A nanobody against a DUF86 domain-containing protein

The site on this DUF86 domain-containing protein from a Chloroflexota bacterium poses a problem of mixed chemistry. Its largely helical surface sets nonpolar side chains among charged ones, and covering either kind displaces water, at very different cost. All structures and binding outcomes here are computer predictions, not measurements.

Target sequence: MTRKRVYTDYLQDIAHYAEKAEQFVAGLDFEHFAANEEKTLAVTHALQIIGEAASHLPASLKQRYPDVSWVDIVGMRNLIVHGYYLVDLEVVWKTVQIDLPPLREVVAKMQRDLEQSDTDA

Starting nanobody: QVQLQESGGGLVQPGGSLRLSCAASGREFEYFSMGWFRQAPGKGREFVASISYDGSITDYTDSVKGRFTISRDNAKNTMYLQMNNLKPEDTATYYCARRDLLFKGGTEERYDHWGQGTQVTVSS

In silico complex, binder last:
Amino acid sequence: MTRKRVYTDYLQDIAHYAEKAEQFVAGLDFEHFAANEEKTLAVTHALQIIGEAASHLPASLKQRYPDVSWVDIVGMRNLIVHGYYLVDLEVVWKTVQIDLPPLREVVAKMQRDLEQSDTDA
Amino acid sequence: QVQLQESGGGLVQPGGSLRLSCAASGREFEYFSMGWFRQAPGKGREFVASISYDGSITDYTDSVKGRFTISRDNAKNTMYLQMNNLKPEDTATYYCARRDLLFKGGTEERYDHWGQGTQVTVSS
């Protein structure tokens, strides 16, 4: 089954850009983050990539990890792409601080699970 | 900046029905999941129902399953809670809230914006 190998790239993108977003805000509080346009643009771009990559994952895969709201991740990307003037930096900040760390843990588990089921394929 | 306003509460007899509405200001409503919570006197807020941004996924606390239906109309920036077969234990102030976090949860910490509340009283 070669579809699992294609989806590893999307999982790698999610993991990589979640880590990058956390790095971009490291050591900041919200006020300093919101005042720094370079940081806010970089973080929103990272979140857009995460949402885009998540949109390529099949529903059957996502259903095995129901603690993540995959629909909201795609909704976040849609806001950034189509409603960028409505982007709420406080929501962006909370997403990075609260949601990305557990998302990285779930993605790491997804990667391990795909490697296990893809053994000798 | 988002403001949420509930309406539709009132006094109803057991077995009756009410439909709550939650009107949202702003244009970003269609990108966020929403929820209903309730709070009886002397108790904490309790999760009632949630709906994903596109309406495709709903969730309910066990005590209201089969009796309550959450829905949304993104064109009107409005979420609804249809409450049927109401019971005295449904008496509470009902709050709508916007979820701004990526993980599902029935806890109020997952919601960043709250309405003022509308009173629902179920009494004979």

Numbering is sequential along each chain and follows no antibody scheme. Residues belong to the binder unless marked as the target's. Each step mutates the template, meaning the best design so far, within its binding loops, CDR1 to CDR3.

1. With Asp100Leu in CDR3, predicted binding goes up. Aspartate touches target Val91 and forms a salt bridge with target Lys94; leucine keeps only the valine contact, while Ser52 gains one with target Val71. The salt bridge may not repay the cost of dehydrating a carboxylate here. This variant becomes the template.

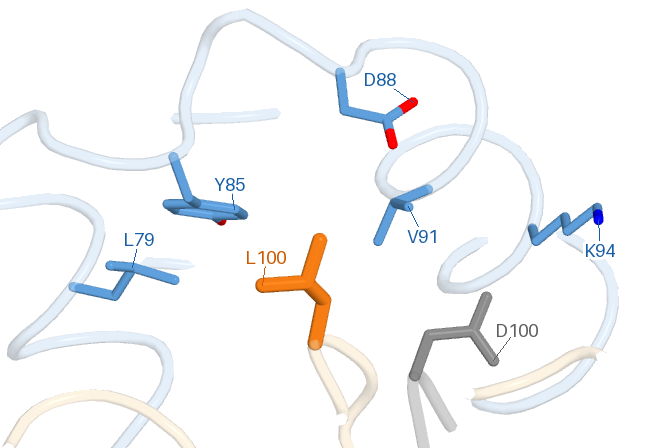
Asp100Leu near target Val91 and Lys94, with the old side chain gray, the new one orange and target residues blue. The close-ups each come from a single predicted structure, whose polar contacts are dashed; a bond that most other predictions lack is treated as absent in the text.

2. The Ser33Asp variant's predicted affinity decreases sharply. In CDR1, serine hydrogen-bonds to target Asp72, so the mutation would bring two negative charges together. Repulsion is plausible, although the variant cannot be placed reliably on the target. The template stands.

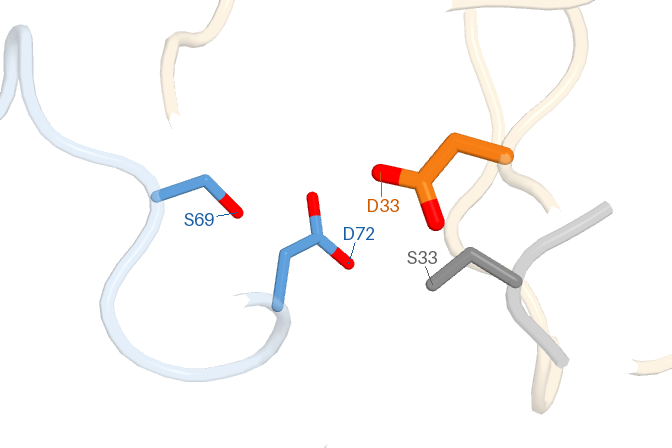
Ser33Asp with target Ser69 and Asp72.

3. The variant combining Ser56Ile in CDR2 and Phe103Tyr in CDR3, modelled with the target, is seemingly a weaker binder. In the template, Ser56 grazes target Val71 and Phe103 rests against target Asp99. The variant's binding geometry is uncertain, and neither mutation can be blamed individually. Both are dropped.

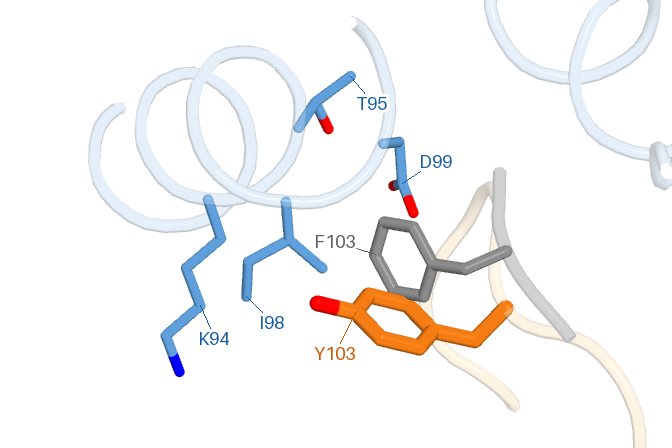
Phe103Tyr with target Lys94, Thr95, Ile98 and Asp99.

4. Leu101Phe in CDR3 leaves predicted target engagement comparable to the template's. Leucine only skims the surface, whereas the ring lies against target Gly75, Met76, Leu79 and Val91. Leu102 and Lys104 also gain contacts, and Ser52 leaves target Val71. The broader contact brings no evident advantage, and the template is unchanged.

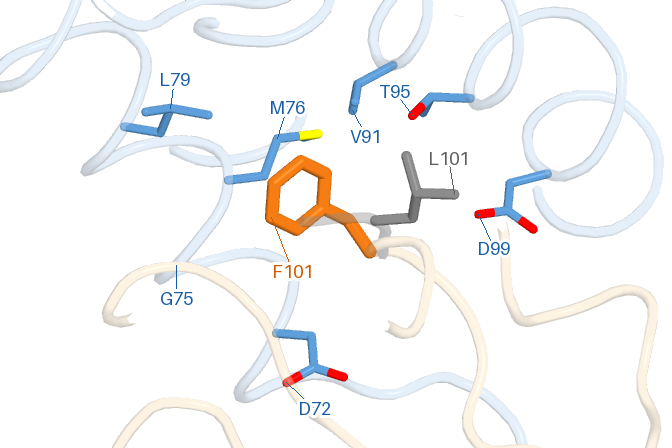
Leu101Phe with target Gly75, Met76, Leu79 and Val91.

5. With Ser33Gly and Leu101Phe together, predicted binding goes up greatly. Glycine gives up the hydrogen bond to target Asp72, which now bonds with the backbone of Tyr53. Phe101 meets target Gly75, Met76 and Val91, and its backbone bonds to target Asp99. Arg27 and Phe32 gain packing, while Leu100 leaves target Val91. Since Leu101Phe alone is neutral, glycine makes the difference in this pairing, perhaps by letting the loops settle closer; its effect alone is untested. Both mutations enter the template.

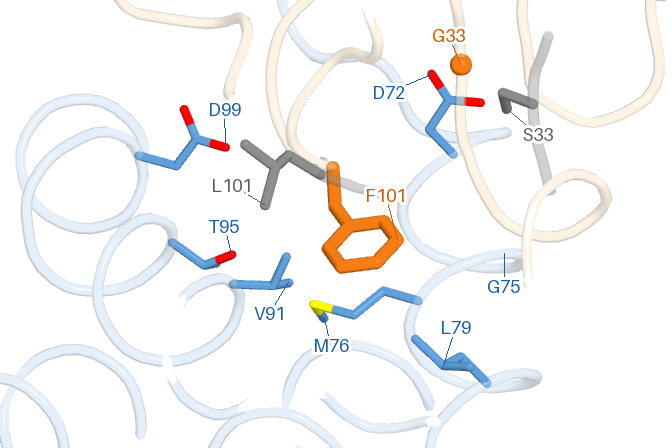
Leu101Phe and Ser33Gly with target Asp72, Gly75, Met76, Val91 and Asp99.

6. The Arg110Ser variant's computed affinity decreases. This CDR3 arginine forms a salt bridge with target Asp99, while the short, neutral serine makes no lasting contact. Loss of the charge pair is the likely cause, and arginine stays.

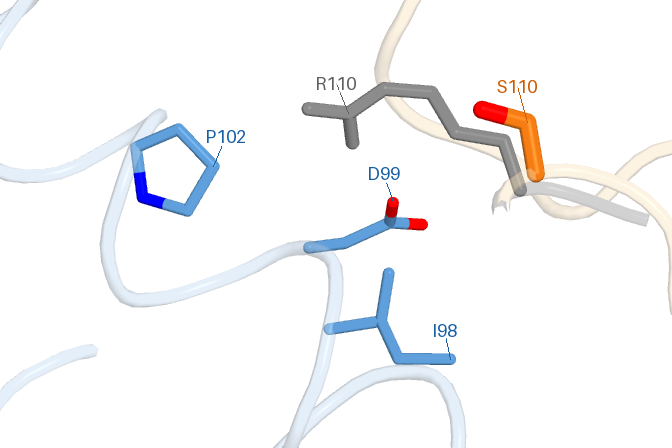
Arg110Ser with target Ile98, Asp99 and Pro102.

7. Modelled in the complex, the Leu100Ile variant appears to bind more weakly. Both isomers lie against target Lys94 and Ile98, and isoleucine also reaches target Asp99, but Leu102 loses target Leu103. Branching next to the backbone may disturb the seating of the loop. Leucine is retained.

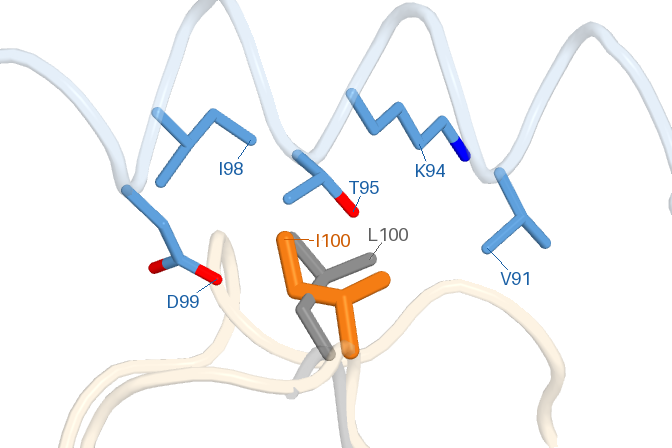
Leu100Ile with target Lys94, Ile98 and Asp99.

8. After Tyr53Leu in CDR2, expected engagement is much like the template's. Tyrosine covers target Val71, Val74 and Gly75, while leucine contacts target Val71 and Asp72. The backbone hydrogen bond to target Asp72 survives, and the ring appears dispensable, even though Phe32 and Asp112 lose some packing. The template keeps tyrosine.

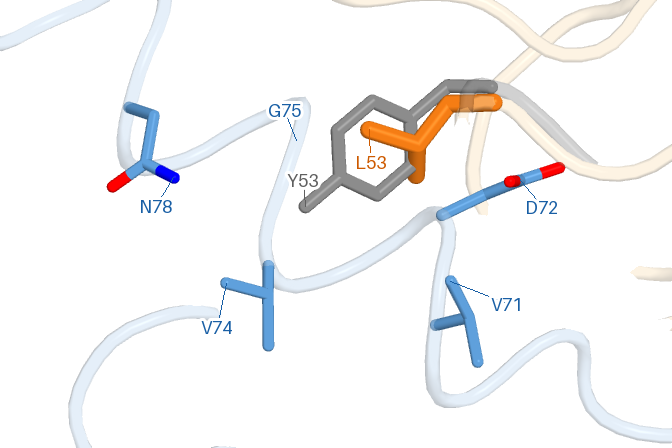
Tyr53Leu with target Val71, Asp72, Val74 and Gly75.

9. With Phe103Gly, predicted binding goes down. The ring spans target Asp67, Val68, Asp99, Pro102, Leu103 and Val106, whereas glycine merely brushes target Asp67 and Ser69. Neighbouring Leu102 and Lys104 lose contacts too, suggesting that phenylalanine both covers a nonpolar patch and steadies CDR3. The mutation is discarded.

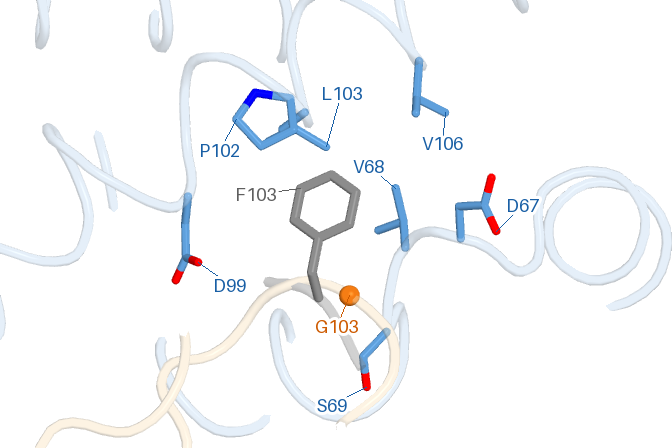
Phe103Gly with target Asp67, Val68, Pro102, Leu103 and Val106.

10. For Leu100Asp, which restores the starting residue, predicted affinity decreases steeply. Packing against target Lys94 and Ile98 gives way to glancing contact with target Val91, Thr95 and Asp99. Leu102 and Lys104 lose interactions, and a new salt bridge from Asp112 to target Lys94 does not compensate. As in step 1, a carboxylate seems ill suited to this position, and leucine stays.

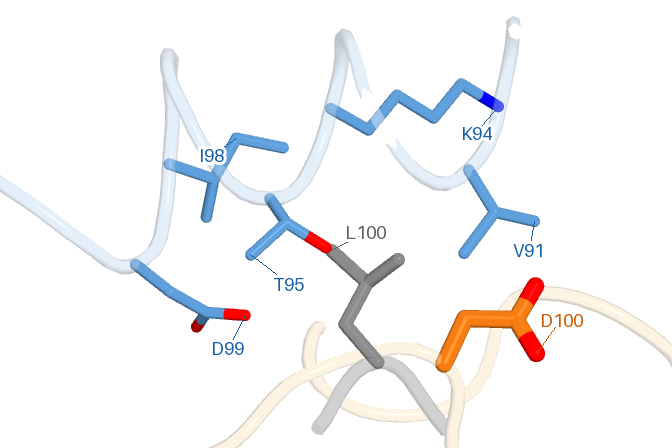
Leu100Asp with target Val91, Lys94, Ile98 and Asp99.

11. The variant carrying Phe101Trp and Leu102Tyr in CDR3 is, as modelled, seemingly a weaker binder. Tryptophan keeps target Met76 and Val91 and adds target Asp72, Leu79 and Thr95, but loses target Gly75 and the backbone bond to target Asp99. Tyrosine retains leucine's contacts and adds target Leu100. The larger rings may crowd the site, though their effects cannot be separated. Neither is kept.

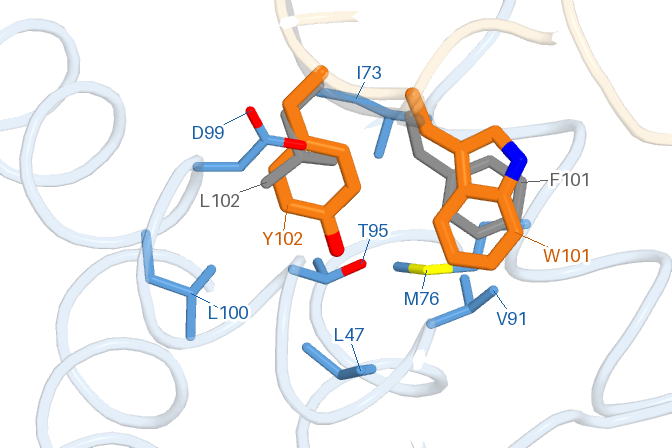
Phe101Trp and Leu102Tyr with target Ile73, Met76, Val91, Asp99 and Leu100.

12. Phe101Arg greatly reduces predicted engagement relative to the template. Of phenylalanine's partners, arginine holds only target Met76, losing target Gly75 and Val91 and the backbone bond to target Asp99. These mainly nonpolar surroundings probably offer a charged group little return for shedding water. Phenylalanine remains.

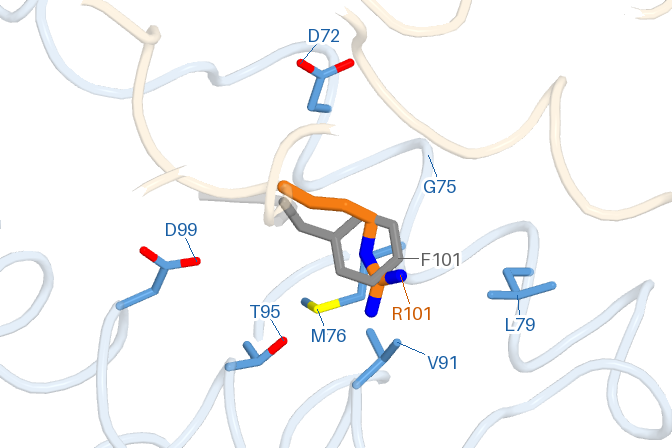
Phe101Arg with target Gly75, Met76, Val91 and Asp99.

13. With Tyr31Val in CDR1, predicted binding stays put. Valine preserves contact with target Asn78 and Leu79 and adds target Gly75 and Tyr84. Arg27 and Glu28 shift from target Leu86 to target Tyr84, and Glu28 nears the like-charged target Asp88. Gains and losses may cancel, and the template is unchanged.

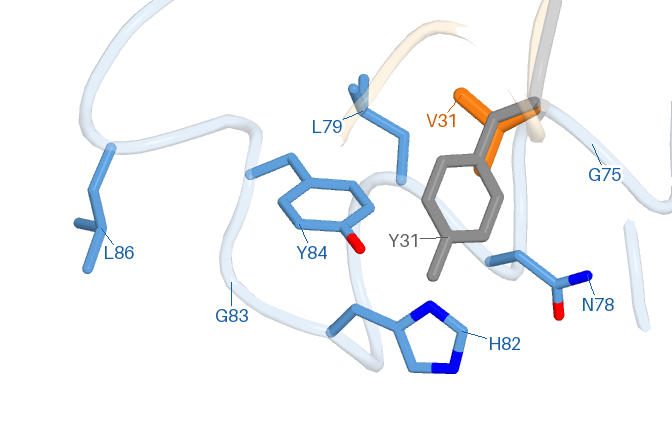
Tyr31Val with target Gly75, Asn78, Leu79 and Tyr84.

14. The Asp112Arg variant's expected affinity decreases. Either residue at this CDR3 position lies against target Lys94, but arginine sets a positive charge beside the lysine's own. Repulsion is the likely explanation, and aspartate is retained.

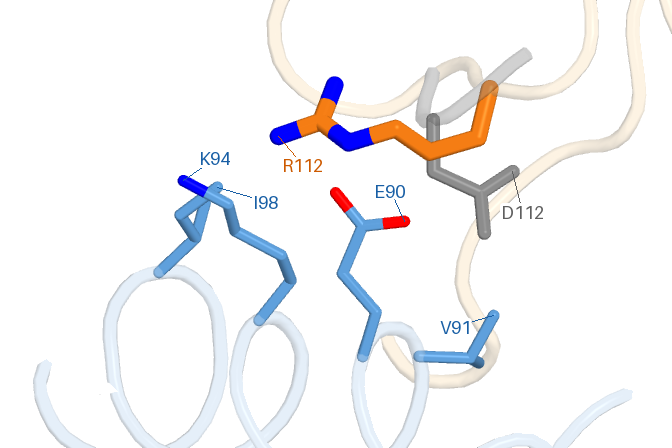
Asp112Arg with target Glu90, Val91, Lys94 and Ile98.

15. The Ser56Glu variant, modelled with the target, seems no different as a binder. Serine makes only marginal contact with target Val71, and glutamate has no persistent partner, so its charge probably remains in water. The template keeps serine.

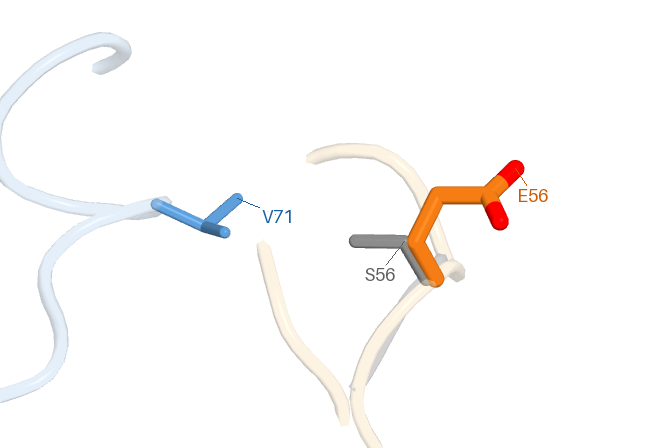
Ser56Glu with target Val71.

16. Leu102Met improves predicted engagement relative to the template. Methionine preserves the backbone bonds to target Ser69 and Asp99 and the packing against target Ile73, Met76, Asp99 and Leu103. It trades target Thr95 for target Leu100, while Lys104 gains packing against target Pro66. A longer, flexible, unbranched chain may fit this nonpolar recess more closely. This variant becomes the template.

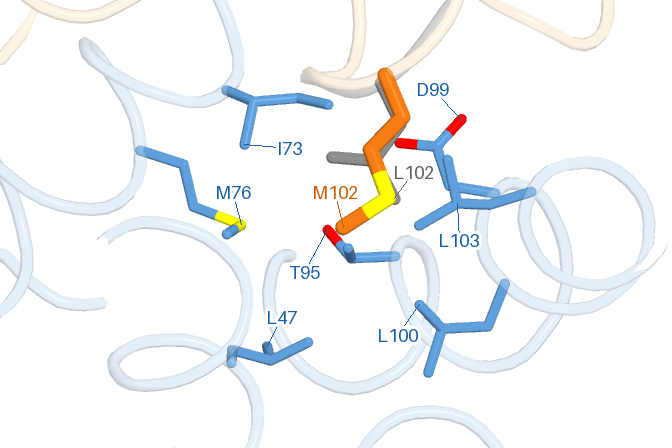
Leu102Met with target Ile73, Met76, Thr95, Leu100 and Leu103.

17. With Asp112Asn, predicted binding holds level. In this template, aspartate lies at the fringe of target Val91 and Lys94, and asparagine just reaches the valine. Contacts elsewhere are both gained and lost. Read with step 14, this suggests that avoiding positive charge here matters more than keeping negative charge. The mutation is not carried forward.

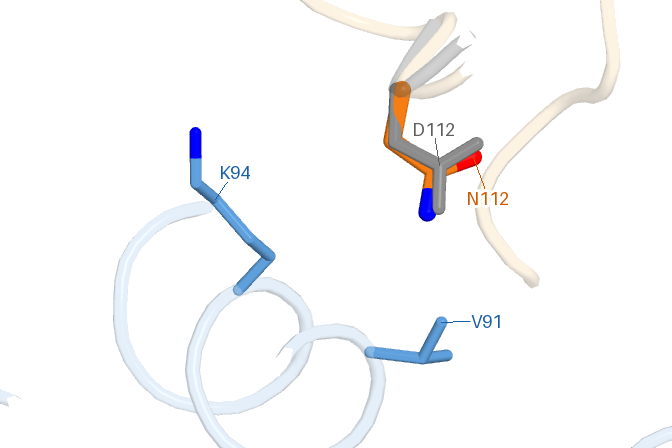
Asp112Asn with target Val91 and Lys94.

The best design is the template from step 16, carrying Ser33Gly, Asp100Leu, Leu101Phe and Leu102Met. Its interface is modelled with confidence, and it is predicted to bind far better than the starting nanobody.

Final sequence: QVQLQESGGGLVQPGGSLRLSCAASGREFEYFGMGWFRQAPGKGREFVASISYDGSITDYTDSVKGRFTISRDNAKNTMYLQMNNLKPEDTATYYCARRLFMFKGGTEERYDHWGQGTQVTVSS

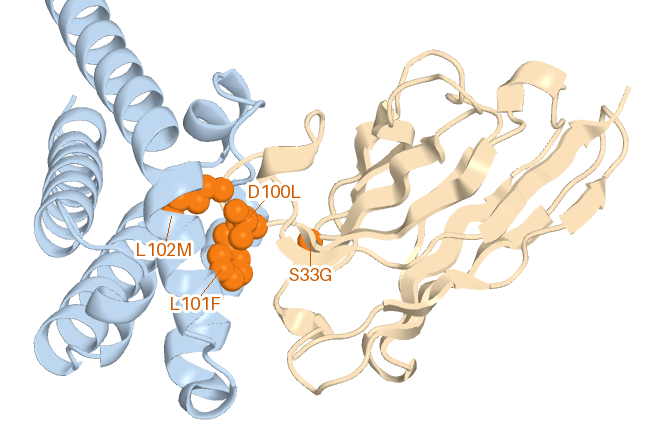
The whole final complex, with the target pale blue, the binder pale orange and side chains that differ from the start as orange spheres.

The predictions favor an interface carried by a nonpolar stretch of CDR3. Leu100 lies against target Lys94 and Ile98, Phe101 covers target Met76 and Val91, Met102 reaches among target Ile73, Leu100 and Leu103, and Phe103 spans target Val68, Pro102 and Val106. Around them, target Asp72 and Asp99 receive backbone hydrogen bonds and form salt bridges with Arg99 and Arg110, respectively. Glycine is favored at position 33, at least alongside Phe101, while positions 31, 53 and 56 tolerate the single mutations tried.

The predictions disfavor aspartate at 33 or 100, arginine at 101 or 112, and loss of the Phe103 ring or the Arg110 salt bridge. Shape appears to matter as well as nonpolar character, since isoleucine at 100 and the joint enlargement of 101 and 102 both lower predicted binding despite touching more of the target.